# Nanobody substitutions at the interface with a SunI-like protein

The target was the sublancin immunity protein SunI-like PH domain-containing protein from an unclassified Bacillus.

Target sequence: MTVEIMDNEDFIILKWQLSHIEIPKNDILSIKQDDTYAGDPSATVRLGFPYASTDRLLIETRHDKYLVFTNESPKFLRILQTEVK

Starting nanobody, numbered sequentially along the chain: QVQLVESGGGLVQAGGSLRLSCAASGRTSRLLAIGWFRQAPGKEREIVGAIYAGGGNTYYADSVRGRVTISRDYAQNTVYLQMNSLKPEDTAVYYCAASTVFFPPSRLTEGTFDYWGQGTQVTVSS

Backbone model:
Amino acid sequence: MTVEIMDNEDFIILKWQLSHIEIPKNDILSIKQDDTYAGDPSATVRLGFPYASTDRLLIETRHDKYLVFTNESPKFLRILQTEVK
Amino acid sequence: QVQLVESGGGLVQAGGSLRLSCAASGRTSRLLAIGWFRQAPGKEREIVGAIYAGGGNTYYADSVRGRVTISRDYAQNTVYLQMNSLKPEDTAVYYCAASTVFFPPSRLTEGTFDYWGQGTQVTVSS
Repeated sequence: MTVEIMDNEDFIILKWQLSHIEIPKNDILSIKQDDTYAGDPSATVRLGFPYASTDRLLIETRHDKYLVFTNESPKFLRILQTEVK
Repeated sequence: QVQLVESGGGLVQAGGSLRLSCAASGRTSRLLAIGWFRQAPGKEREIVGAIYAGGGNTYYADSVRGRVTISRDYAQNTVYLQMNSLKPEDTAVYYCAASTVFFPPSRLTEGTFDYWGQGTQVTVSS
């Protein structure tokens, strides 16, 4: 019961429960960690639960601001930092 | 709080090489990028390149692409800028900078980095 992240050549793919979200890599504006338990209230899309997670990643894109609750922030950051070719 | 200290600057002949070091200390676990900037007299500070945490991906500005390499020594918490085929126009103060926020390479500017070293002078003679 965790947020899953994958990528392909052009997209970052986030899966959480019934949600399947594709974010064009070129739409990503910034990524940072959020130090609060409940996460930044300005996020327009929230994935995962605060309990049983150690990290909060805030992904700002051209269209939405995603807050991801995860135990796997190194993996998320590695995948999210991949440039679109 | 993060402290950055550059070293390795100096005088070098055109066509030569120089390696700059950036030693990072303090609360470095939150750093997501370390970049190199340079500023020639009377010019704006410009990015030279950056290295990202996680996978170690690098970015290089077009003006130096192919002539510089950024690398990291995790054990010494140090980032290096190797510069080859140096030209007089590479003469500048070189700065190490660090950020706790990931920005894609196309969005990297002076304003996207929060911590700065004091700078080290590189002078390339003809």

All structures and binding outcomes described here were computed, and none was measured in the laboratory.

## CDR3 and the target's L29–Q33 strand

The first mutant, P104M in the nanobody's CDR3, had reduced predicted binding. The proline had rested against target L29, whereas the methionine mutant could not be placed reliably on the target. Proline restricts the backbone, so a flexible replacement may have loosened a useful loop shape. The starting design remained the parent.

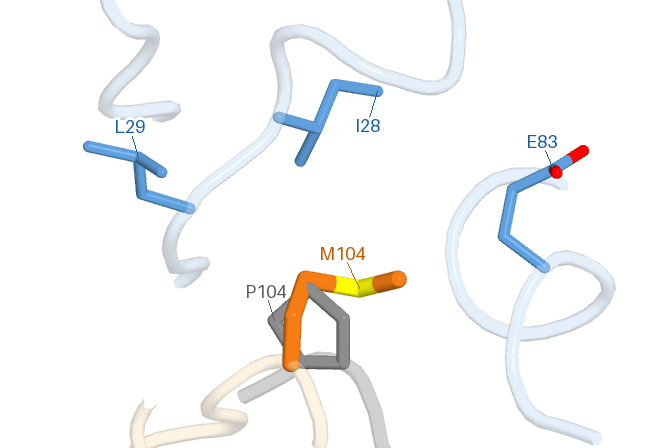
P104M beside target I28, L29 and E83, with the old side chain in gray, the new one in orange and target residues in blue. In every panel, a dashed line is a polar contact in that particular model; the discussion ignores those that don't recur across predictions.

At the next position, P105R left predicted binding essentially unchanged. The proline had no consistent partner, while the arginine lay against target E83, formed a salt bridge and a backbone hydrogen bond with it, and hydrogen-bonded to the backbone of target V84. The cost of desolvating and ordering a long, charged side chain may have offset these gains. The substitution was not kept.

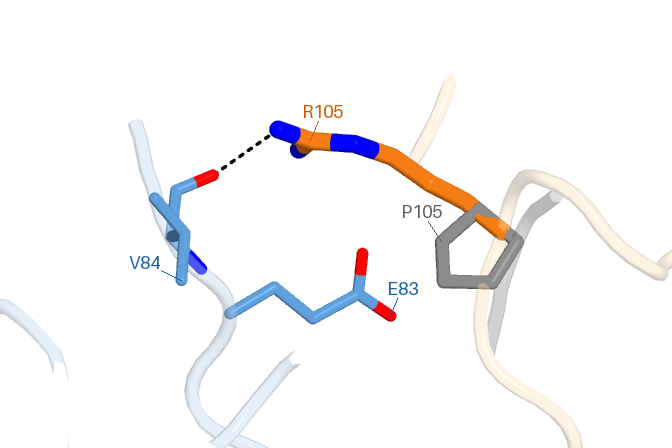
P105R shown with target E83 and V84.

V101T, also in CDR3, improved predicted binding and became the parent. Threonine leaned on target K32 as valine had. Elsewhere, binder R107 lost its hydrogen bond to the backbone of target L29 and came near the like-charged target R62. These changes did not explain the gain, although a hydroxyl may have suited the polar surroundings of a lysine.

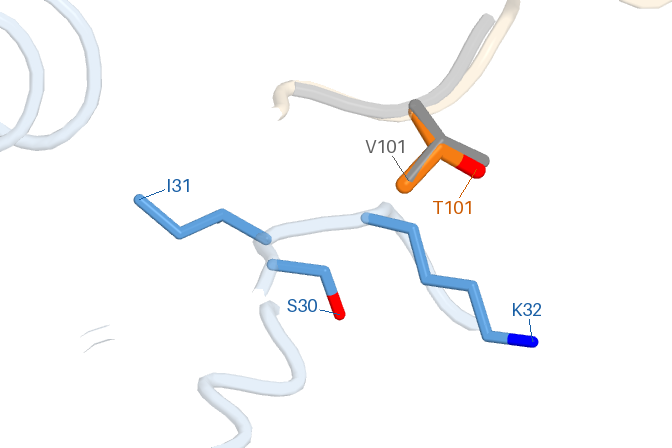
V101T alongside target S30, I31 and K32.

F102L was predicted to weaken binding greatly. The parent's phenylalanine had touched both target I31 in the strand and target Q81 in a helix, while its backbone hydrogen-bonded to that of I31. With leucine, no dependable arrangement of the complex emerged. A smaller side chain probably could not span strand and helix as the ring did.

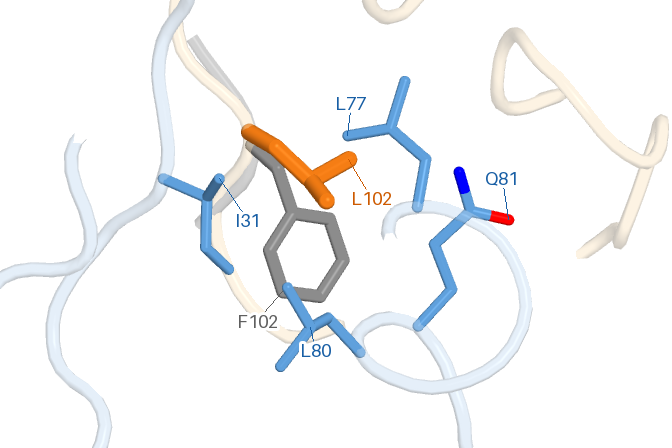
F102L among target I31, L77, L80 and Q81.

With F103Y, predicted binding stayed about the same, and the parent was retained. Either aromatic ring lay against target S30, and the added hydroxyl found no steady partner. This CDR3 position appeared to have room for the polar group but little use for it.

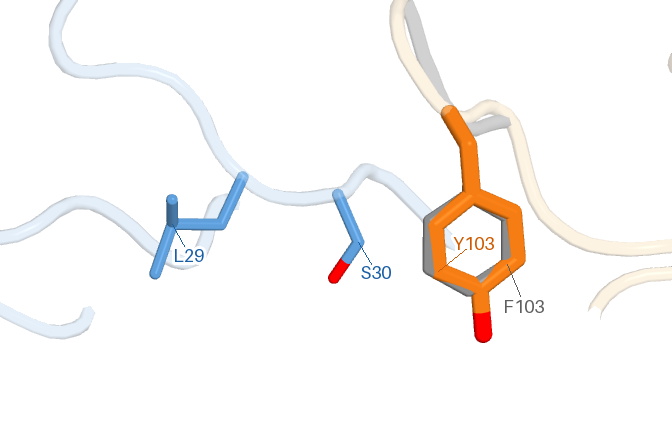
F103Y next to target L29 and S30.

P105M made no appreciable difference to predicted binding and was set aside. In the current parent, the proline contacted target V84. Methionine only grazed target K85, but neighboring binder P104 gained contacts with V84 and K85. The loop seemed to have redistributed its contacts along the target's C-terminal end with no net benefit.

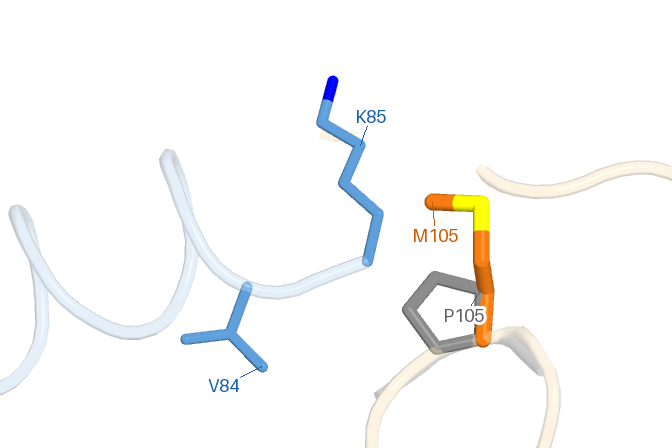
P105M near target V84 and K85.

F102T gave a much poorer predicted binder. The phenylalanine's contacts with target I31 and Q81 gave way to a complex too uncertain to interpret. Threonine could in principle make the same backbone hydrogen bond to I31, so the result suggested that this pairing needed support from a large, nonpolar side chain.

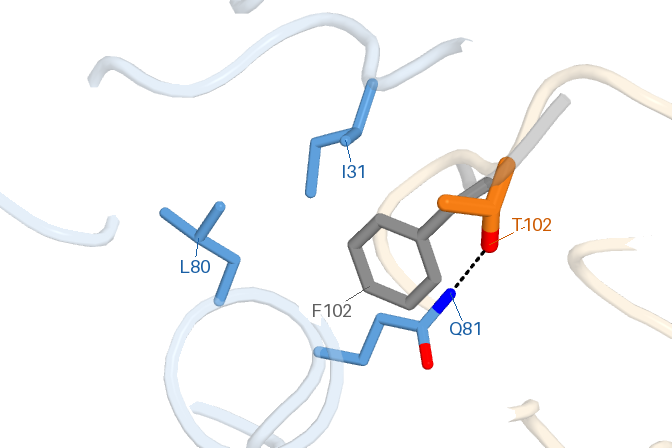
F102T with target I31, L80 and Q81.

## CDR1 and CDR2 beside the strand and helix

In CDR1, R30N reduced predicted binding. Arginine had stretched along target Q33, hydrogen-bonded to it and formed a salt bridge with target D35. The shorter, neutral asparagine scarcely reached either. Binder L32 gained a backbone hydrogen bond to target Q81, and binder P104 met target V84, but these apparently did not make up for the lost reach and charge.

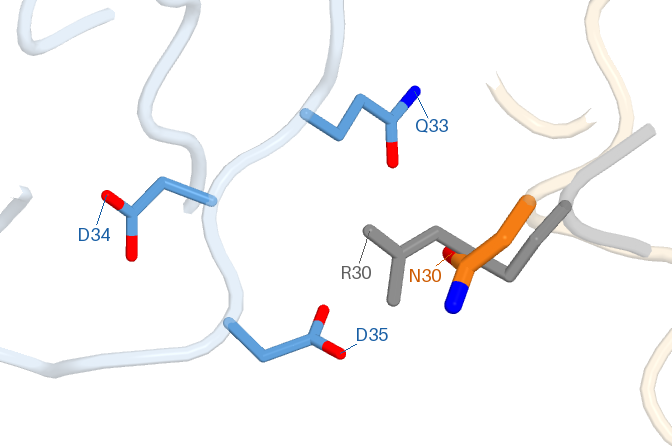
R30N beside target Q33, D34 and D35.

In CDR2, N57S was predicted to strengthen binding, and it joined V101T in the parent. Asparagine had only brushed target Q81, whereas serine hydrogen-bonded to its backbone. In CDR3, P104 gained contacts with target V84 and K85, and S106 formed a main-chain hydrogen bond with the K85 backbone. The smaller residue may have let the nanobody settle more closely against the helix and the tail beyond it.

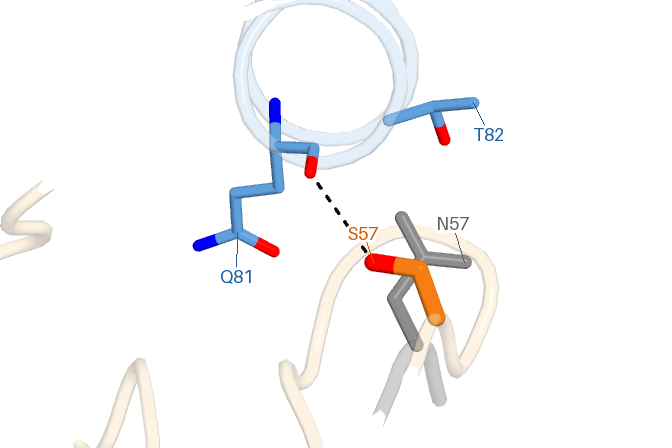
N57S shown with target Q81 and T82.

## CDR3 between the strand and the target's C-terminus

F102L, tried on this new parent, again sharply reduced predicted binding. Phenylalanine now reached target V84 as well as I31 and Q81, and still paired with the I31 backbone. The leucine mutant had no trustworthy binding geometry, so the serine in CDR2 had evidently not made the ring dispensable.

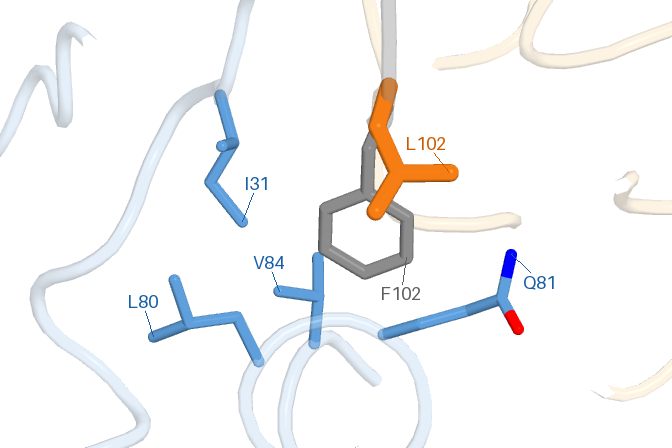
F102L among target I31, L80, Q81 and V84.

P104V produced a far poorer predicted binder. The parent's proline sat against target V84 and K85, but with valine the nanobody's placement became uncertain. Valine is nonpolar and close to proline in size. Together with the methionine result, this suggested that the proline ring and its backbone constraint mattered more than hydrophobicity alone.

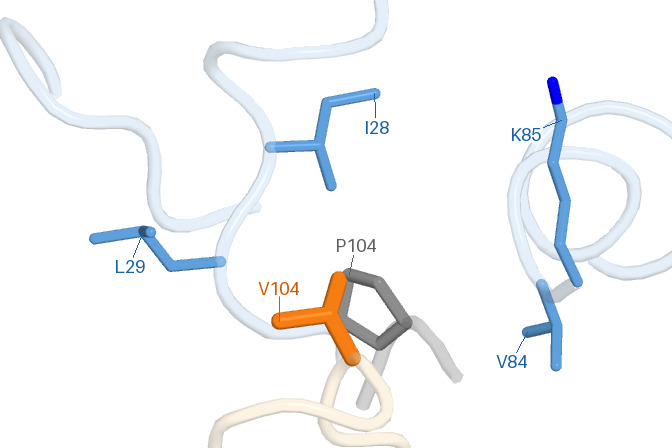
P104V with target I28, L29, V84 and K85.

F102Y lowered predicted binding by a large margin. Tyrosine preserved the backbone hydrogen bond with target I31 and the contacts with I31 and Q81, but no longer engaged target V84. Binder P104 also lost V84 and K85, and binder P105 lost K85. A hydroxyl, tolerated at position 103, may have been hard to accommodate in this nonpolar site, displacing the target's tail from CDR3.

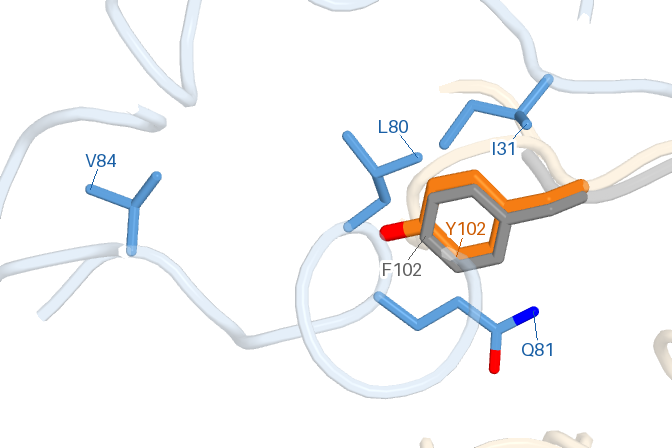
F102Y beside target I31, L80, Q81 and V84.

The reversion T101V left predicted binding roughly unchanged, and threonine stayed in the parent. Both residues rested on target K32. Threonine's earlier advantage thus did not show once S57 was present, a hint that the choice between these similarly shaped side chains depended on the rest of the interface.

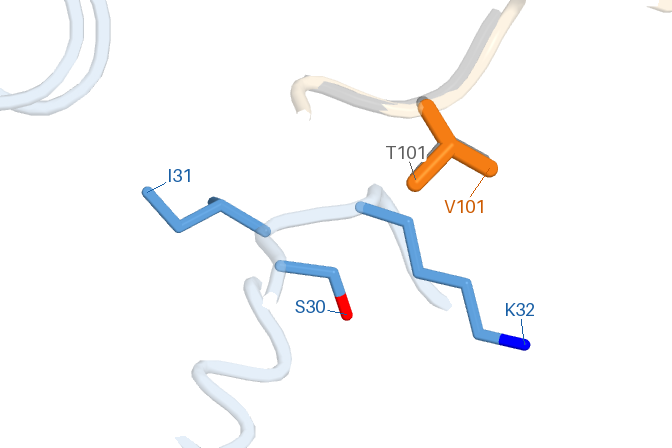
T101V alongside target S30, I31 and K32.

F102I was predicted to weaken binding severely. Where phenylalanine had linked target I31, Q81 and V84, isoleucine yielded no well-defined complex. Like leucine, it is hydrophobic but lacks a broad, flat face, which strengthened the inference that this site selected for shape as well as nonpolar character.

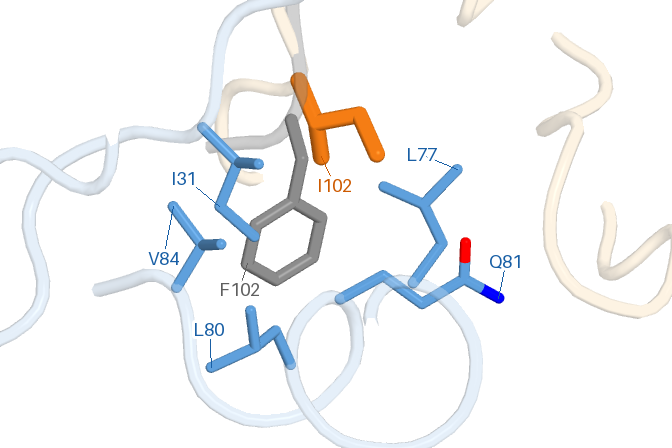
F102I among target I31, L77, L80, Q81 and V84.

## The helix face and the neighboring strand

L32V, in CDR1, made a poorer predicted binder. Leucine had reached target L77 on the helix, while valine made only glancing contact with target Q81. In CDR2, Y52 lost its contact with Q81, and S57 lost its hydrogen bond to the Q81 backbone. Leucine's extra length may therefore have helped to position the adjacent loop against the helix.

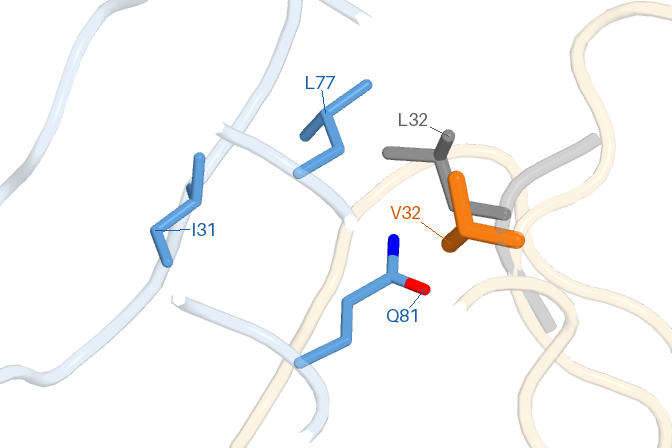
L32V near target I31, L77 and Q81.

G54Y, in CDR2, greatly improved predicted binding and was carried into the parent. Glycine had offered only a backbone hydrogen bond to target Q81. Tyrosine kept that bond and spread its side chain across target P74, L77, R78 and Q81, while binder F102 gained contact with target L80. The ring probably covered unused surface along successive helical turns, where even arginine and glutamine offer nonpolar stems.

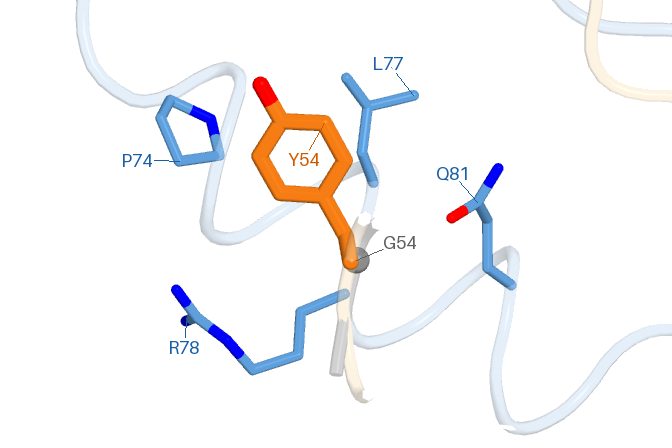
G54Y with target P74, L77, R78 and Q81.

Back in CDR3, T101L reduced predicted binding and was not adopted. Leucine touched target K32 just as threonine had, so the contacts did not account for the loss. Since both valine and threonine were accommodated, a compact, beta-branched side chain may have fitted better beside the target's strand.

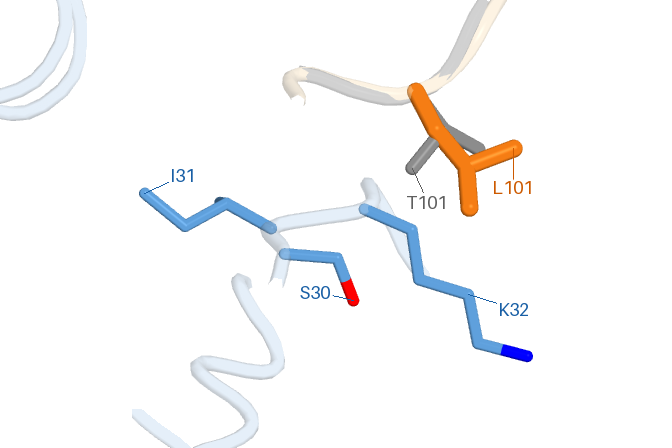
T101L next to target S30, I31 and K32.

## The interface as a whole

The best design overall was G54Y/N57S/V101T, a far better predicted binder than the starting nanobody, with a confidently modelled interface.

Its sequence: QVQLVESGGGLVQAGGSLRLSCAASGRTSRLLAIGWFRQAPGKEREIVGAIYAYGGSTYYADSVRGRVTISRDYAQNTVYLQMNSLKPEDTAVYYCAASTTFFPPSRLTEGTFDYWGQGTQVTVSS

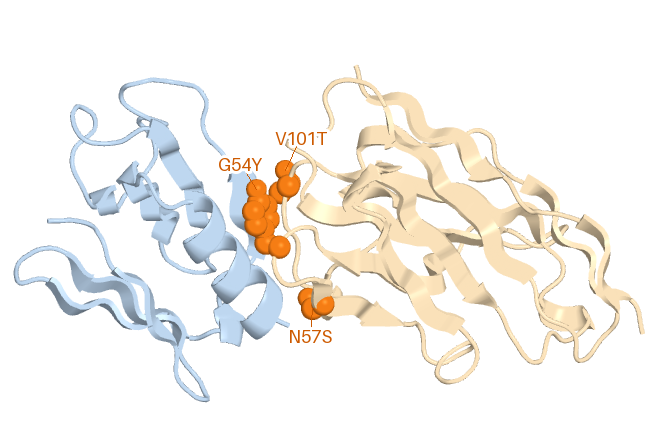
The whole final complex, with the target in pale blue, the binder in pale orange and the side chains of G54Y/N57S/V101T as orange spheres.

The predictions favored a binder that engaged the target's strand, helix and C-terminal tail together. At the center, binder F102 paired its backbone with target I31 and nestled among I31, L80, Q81 and V84. Along the helix, they favored tyrosine at binder position 54, leucine at 32 to reach target L77, and a small serine at 57 to bond with the backbone of target Q81. Along the strand, they preferred a long, positive arginine at binder position 30 for target Q33 and D35, and compact threonine or valine at 101 beside target K32. Proline at binder position 104 suited the tail at target V84 and K85.

Binder positions 103 and 105 tolerated the substitutions tried but gained nothing, even from a new salt bridge. The changes to avoid, on these predictions, were shortening the binder's R30 or L32, enlarging residue 101 to leucine, giving up P104 and, most consistently, replacing F102, even with a residue as similar as tyrosine.